Engineer: The target is the resolvase HTH domain-containing protein from Hymenobacter crusticola.

Target sequence: MVQQELNQDKMALTEQSQQNGAEQQPTKEQLIEALQSFLKKKDREEICKDYKISRPTYYRIVRELDLSHEAMPEMLKRANAEKKRQEDARRSLTNLV

Starting minibinder: GPNLPEVTEDESPDRLIDLAVKHGLTTRAQLRAFLEANPEVYPEILGADAERGKPSAEDQIEYLLWLFEQIMKDPELRRAYERRAAQ

Analyst: Every structure and outcome here is a computed prediction, not a laboratory measurement.

Engineer: The first edit is D59→W, in the binder's fourth helix. The starting design has no reliable placement on the target, so D59 has no assignable contacts. What's the binding verdict?

Analyst: Unfavorable: weaker predicted binding. Trading a negative charge for a large aromatic ring leaves the placement uncertain, and the starting design remains the incumbent.

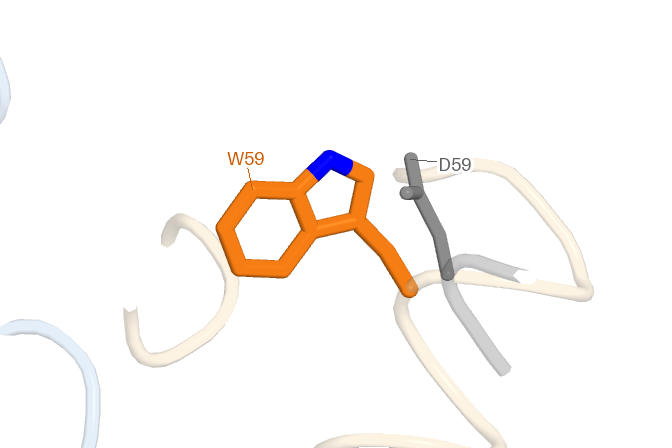
Binder edit D59→W in overlaid designs, with the old side chain gray and the new one orange; target residues, blue in close-ups, are too distant to appear. Each close-up shows one of several predicted models, with close polar atoms joined by dashes; only those that persist from model to model count as bonds in the text.

Engineer: Binder L46, in the third helix, also has no known partners. True or false: L46→E would outperform the incumbent.

Analyst: False, it is predicted to underperform. A charge replaces a hydrophobic side chain, but there is no dependable pose to explain the loss.

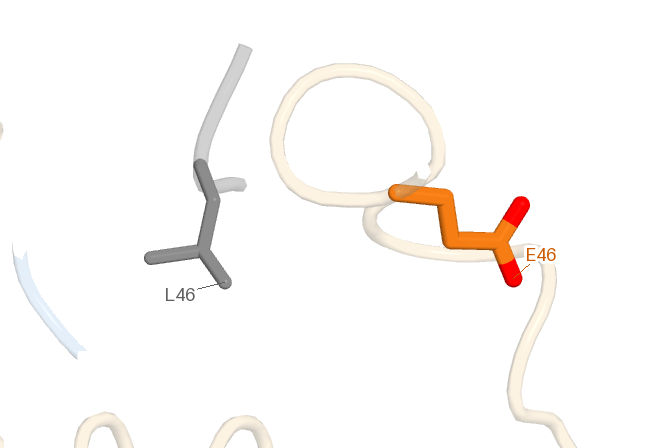
Binder edit L46→E in overlaid designs, with no target residue in range.

Engineer: P55→I changes a binder loop proline whose contacts are unknown. Does it represent an improvement?

Analyst: No, a predicted regression, still without a settled pose. Proline restricts the backbone, so replacing it may loosen the loop.

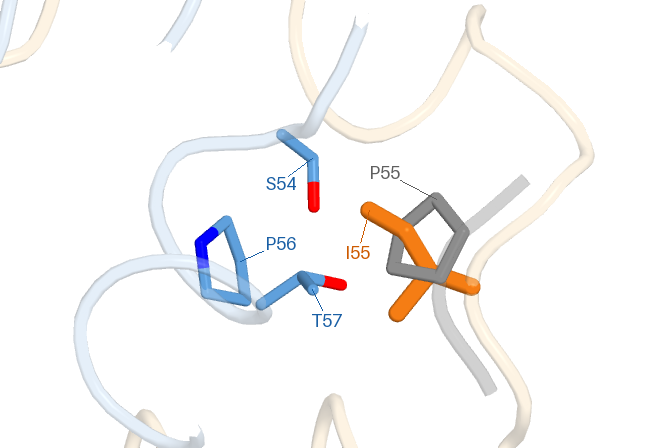
Binder edit P55→I beside target S54, P56 and T57.

Engineer: How does W66→F, at a binder fourth-helix position with no established contacts, alter recognition?

Analyst: Predicted recognition worsens. The side chain stays aromatic but shrinks, and the docking is too uncertain to show why that matters.

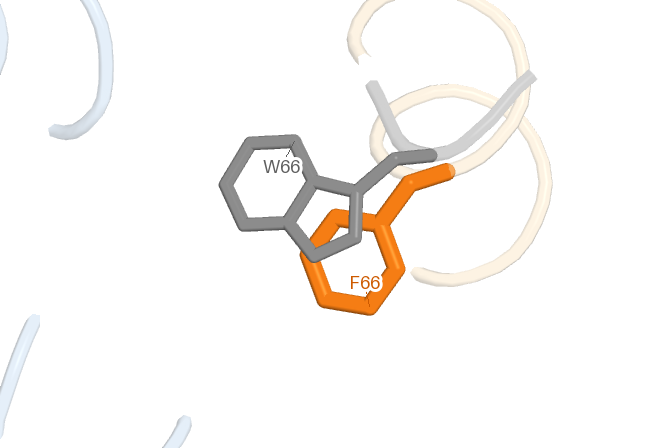
Binder edit W66→F in overlaid designs, with no target residue nearby.

Engineer: E6→D shortens an acidic binder loop residue whose partners are undetermined. Is it an improvement over the incumbent?

Analyst: No, it's predicted to be on par. D6 keeps the charge and makes no consistent target contact. The edit is not carried forward.

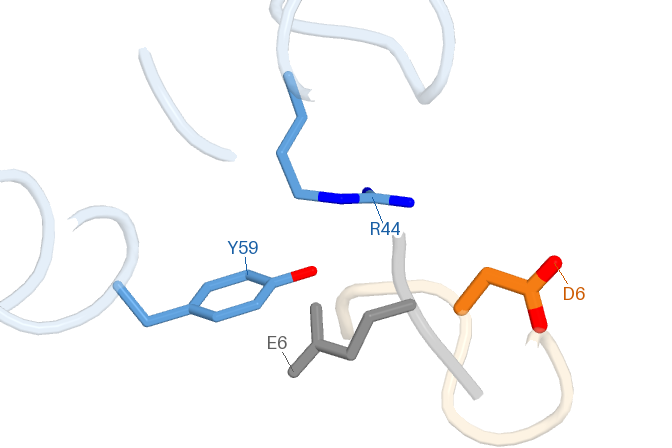
Binder edit E6→D with target R44 and Y59.

Engineer: Does the binder bind better with D49→W, at another of its loop positions with unknown contacts?

Analyst: No, it is expected to bind worse. With tryptophan replacing the acid, there is still no trustworthy interface to interpret.

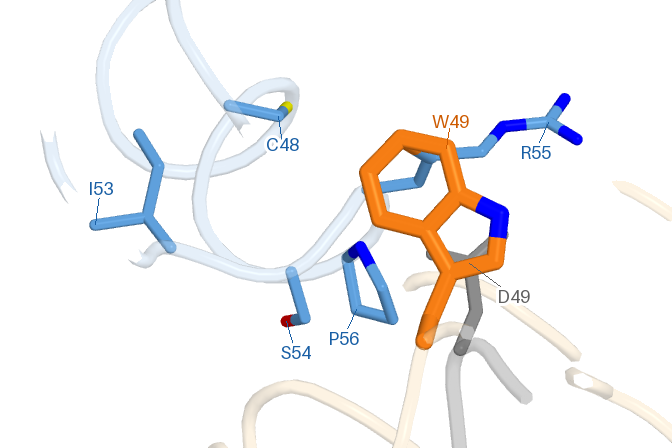
Binder edit D49→W with target C48, I53, S54, R55 and P56.

Engineer: Back to the binder's loop proline, its partners still undefined. What's the verdict on P55→Y?

Analyst: Unfavorable: weaker computed binding, and no clear placement. An aromatic ring, like isoleucine, may fail to replace proline's hold on the backbone.

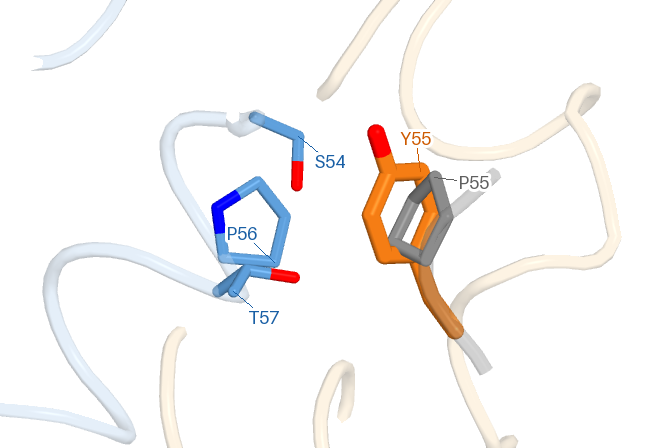
Binder edit P55→Y near target S54, P56 and T57.

Engineer: Binder Y63, in the fourth helix, has no assignable contacts in the incumbent. True or false: Y63→Q would do better.

Analyst: False, it is predicted to do worse. A flexible amide replaces the ring, but the unresolved pose leaves the cause open.

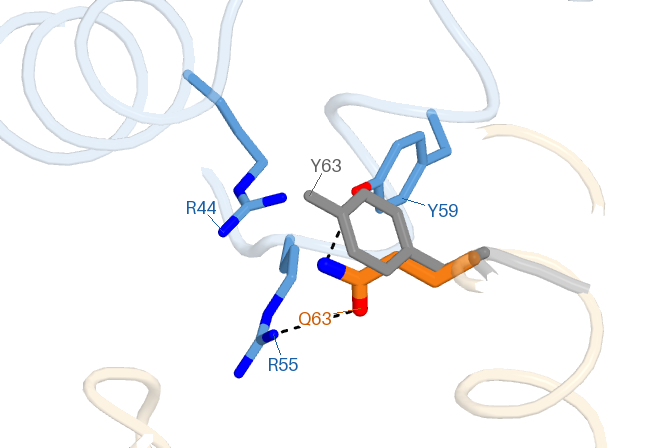
Binder edit Y63→Q in overlaid designs, with target R44, R55 and Y59.

Engineer: Does P55→L, replacing that same unplaced binder proline, represent an improvement?

Analyst: No, a modelled regression, with the docking still uncertain. Leucine branches farther from the backbone than isoleucine, yet it too falls short of proline.

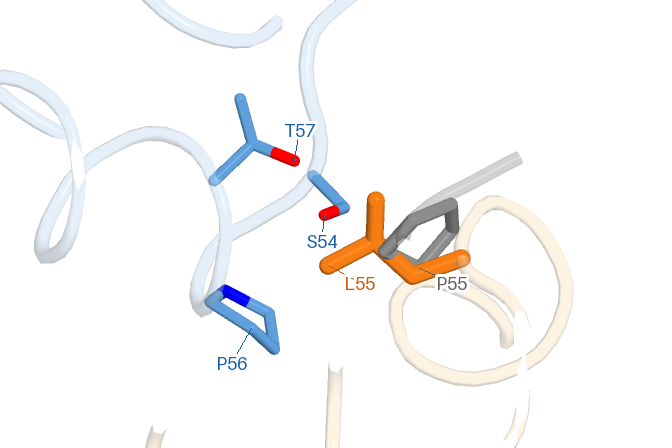
Binder edit P55→L alongside target S54, P56 and T57.

Engineer: How does a smaller hydrophobic residue there, P55→V, alter recognition?

Analyst: Recognition worsens in the prediction, and no reliable pose emerges. Valine is close to proline in size, so bulk alone seems an unlikely explanation.

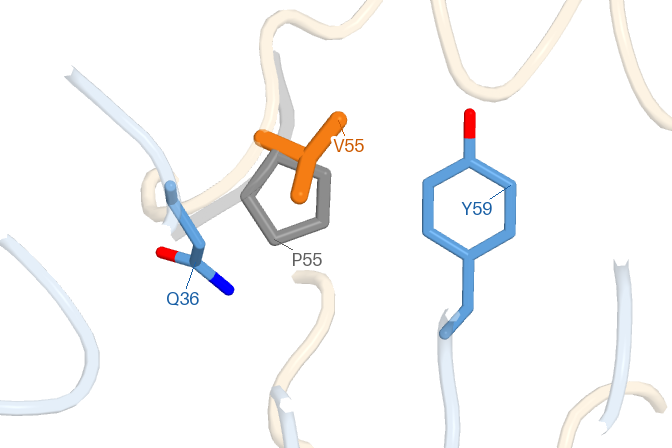
Binder edit P55→V in overlaid designs, with target Q36 and Y59.

Engineer: P55→K puts a positive charge at that binder position. Is it an improvement over the incumbent?

Analyst: No, it's a predicted step backward, again without a firm placement. Aliphatic, aromatic and charged replacements all lose, suggesting that proline's backbone constraint is what matters. The starting design stays.

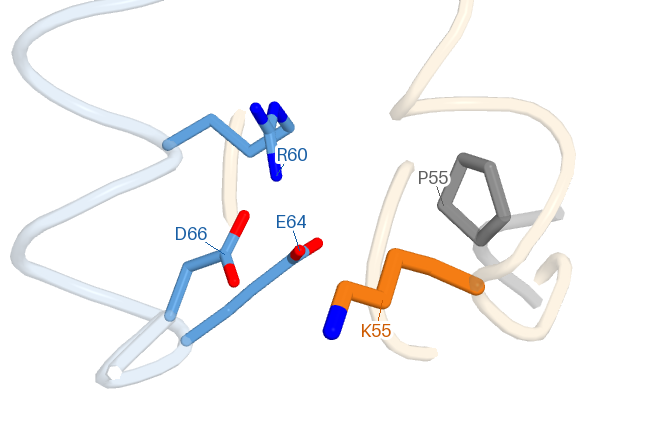
Binder edit P55→K in overlaid designs, with target R60, E64 and D66.

Engineer: A20→L enlarges a residue with no known contacts in the binder's first helix. Does the binder bind better?

Analyst: Yes, far better in the prediction, and this variant becomes the incumbent. The binder now has a defined pose, although L20 makes no steady contact with the target. Leucine may improve the binder's internal packing and so steady its binding face, but the contacts don't establish that.

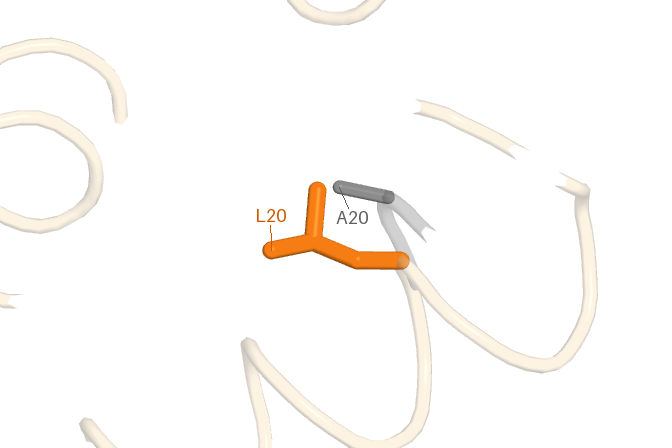
Binder edit A20→L, with no target residue close enough to draw.

Engineer: In this incumbent, binder Y63 rests against target R55, P56 and Y59. What's the verdict on Y63→W?

Analyst: Unfavorable: much weaker predicted binding, and the defined pose is lost. Since glutamine also loses here, the site probably suits a ring of tyrosine's shape, perhaps with its hydroxyl.

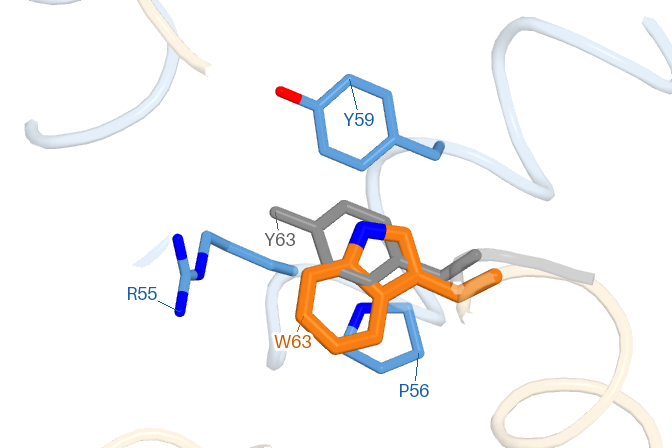
Binder edit Y63→W with target R55, P56 and Y59.

Engineer: Binder L46, in the third helix, only grazes target R55 and P56. True or false: L46→G would outperform the incumbent.

Analyst: False, it is predicted to underperform badly, with no dependable placement. Such light contacts hardly explain that. Both glycine and glutamate lose here, so leucine's hydrophobic bulk may support the binder's own fold.

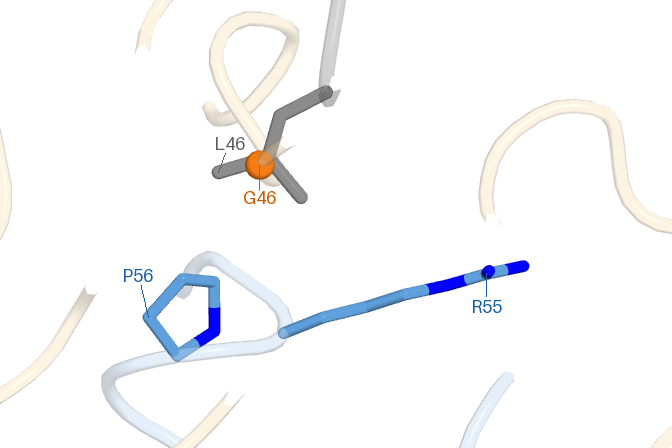
Binder edit L46→G beside target R55 and P56.

Engineer: Binder E9, in the first helix, forms a salt bridge with target R44 and lies against target R55. Does E9→F represent an improvement?

Analyst: No, a large predicted regression, and the docking becomes uncertain. Phenylalanine can stack against arginine but cannot form a salt bridge, so this basic patch likely needs the negative charge.

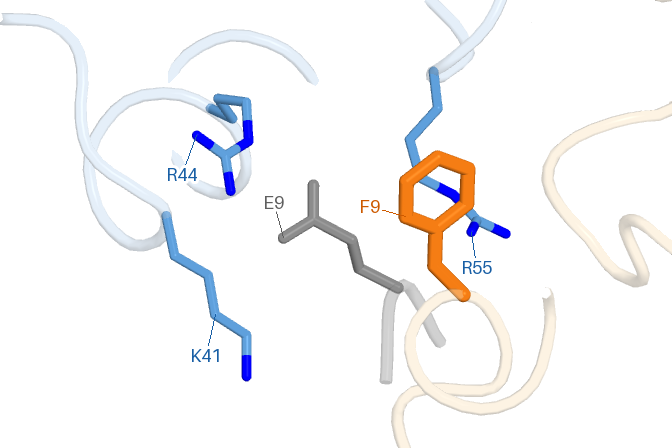
Binder edit E9→F overlaid on the earlier pose, with target K41, R44 and R55.

Engineer: Y63→G removes the binder ring that meets target R55, P56 and Y59. How does that alter recognition?

Analyst: Modelled recognition worsens sharply, leaving no reliable pose. Glycine offers no side chain for packing and tends to destabilize helices. Taken with glutamine and tryptophan, it points to a specific fit for tyrosine.

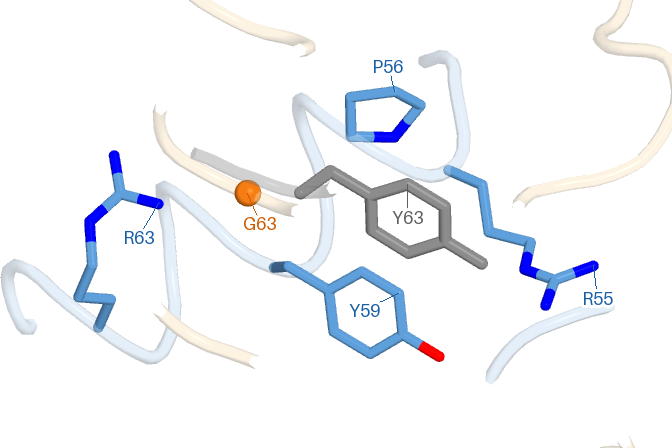
Binder edit Y63→G with target R55, P56, Y59 and R63.

Engineer: Binder P13, in the first helix, has no persistent target contact. Is P13→L an improvement over the incumbent?

Analyst: Yes, a predicted improvement, and it joins A20→L in the new incumbent. L13 has no persistent contact either, but the interface shifts elsewhere. The backbone of binder L46 gains a hydrogen bond to target R55, binder R52 settles against target S54, and binder E62 meets target Y59. Meanwhile, binder T8 loses its backbone hydrogen bond to target R55, and binder D59 stops touching target P56. Removing a proline may let the helix relax and the binder seat differently.

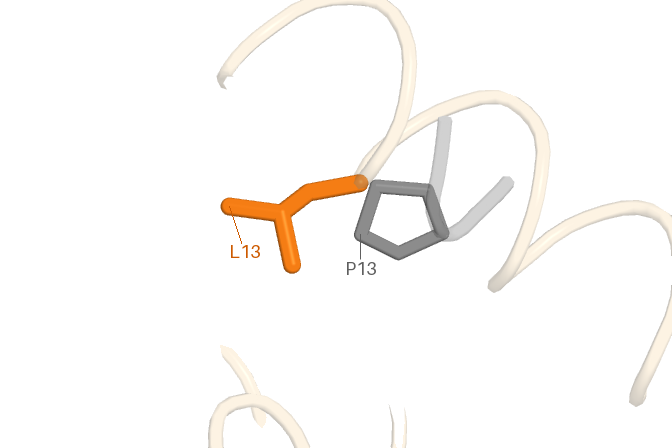
Binder edit P13→L, with no target residue within drawing distance.

Engineer: Binder V7, in a loop, hydrogen bonds to target R55 through its backbone. Does the binder bind better with V7→I?

Analyst: No, predicted binding is about the same, so the incumbent stays. I7 keeps that bond, while the one from binder L46 to target R55 disappears. A contact made through the backbone plausibly tolerates a similar side chain.

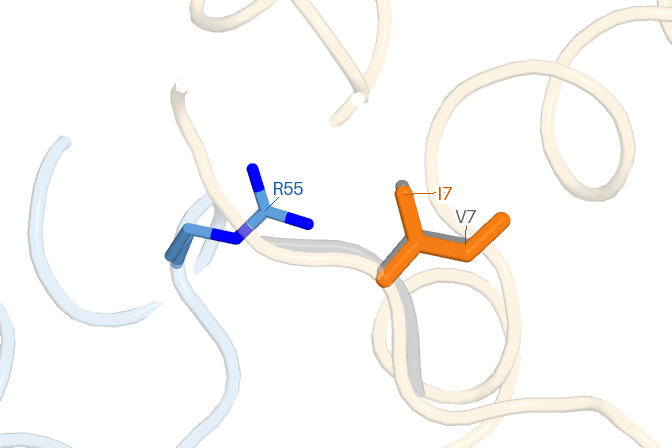
Binder edit V7→I next to target R55.

Engineer: Which design comes out best overall?

Analyst: The one carrying A20→L and P13→L. It has a confidently modelled interface and is predicted to bind far better than the start.

Its sequence: GPNLPEVTEDESLDRLIDLLVKHGLTTRAQLRAFLEANPEVYPEILGADAERGKPSAEDQIEYLLWLFEQIMKDPELRRAYERRAAQ

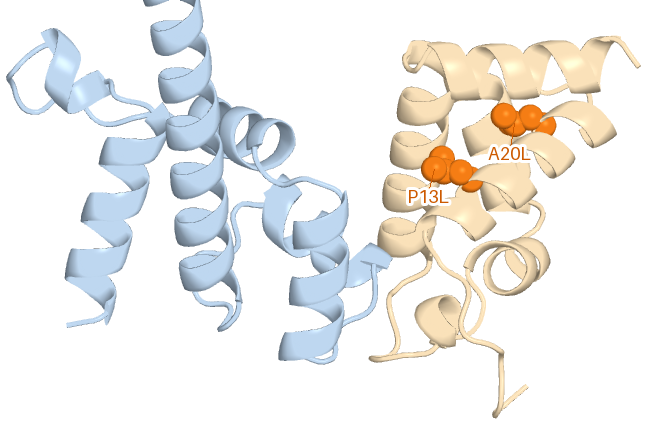
The whole final complex, with the target pale blue, the binder pale orange, and the changed binder side chains L13 and L20 as orange spheres.

Engineer: What does this target want from a binder?

Analyst: The predictions favor acidic side chains facing its basic ones. Binder E9, D10, D49 and D59 form salt bridges with target R44, K41, R55 and R60, respectively, although D59 also sits near the like charge of target E64. Target R55 is the hub, taking hydrogen bonds from binder S12 and Y63 and from the backbones of binder V7 and L46.

They also favor well-fitted aromatic rings: binder Y63 against target R55, P56 and Y59, and binder W66 against target R44 and Y59. Around these, binder R52 touches target I53 and S54, binder Q60 meets target P56, and binder E62 meets target Y59, though no variant tests those three binder positions.

In support, the predictions prefer proline at binder position 55 and leucine at 13, 20 and 46. Both gains come from residues without steady target contacts, probably acting through the binder's shape. The edits to avoid, on this computed evidence, are swapping interface acids for aromatics, resizing or removing the binder's rings at 63 and 66, and replacing its P55 or L46.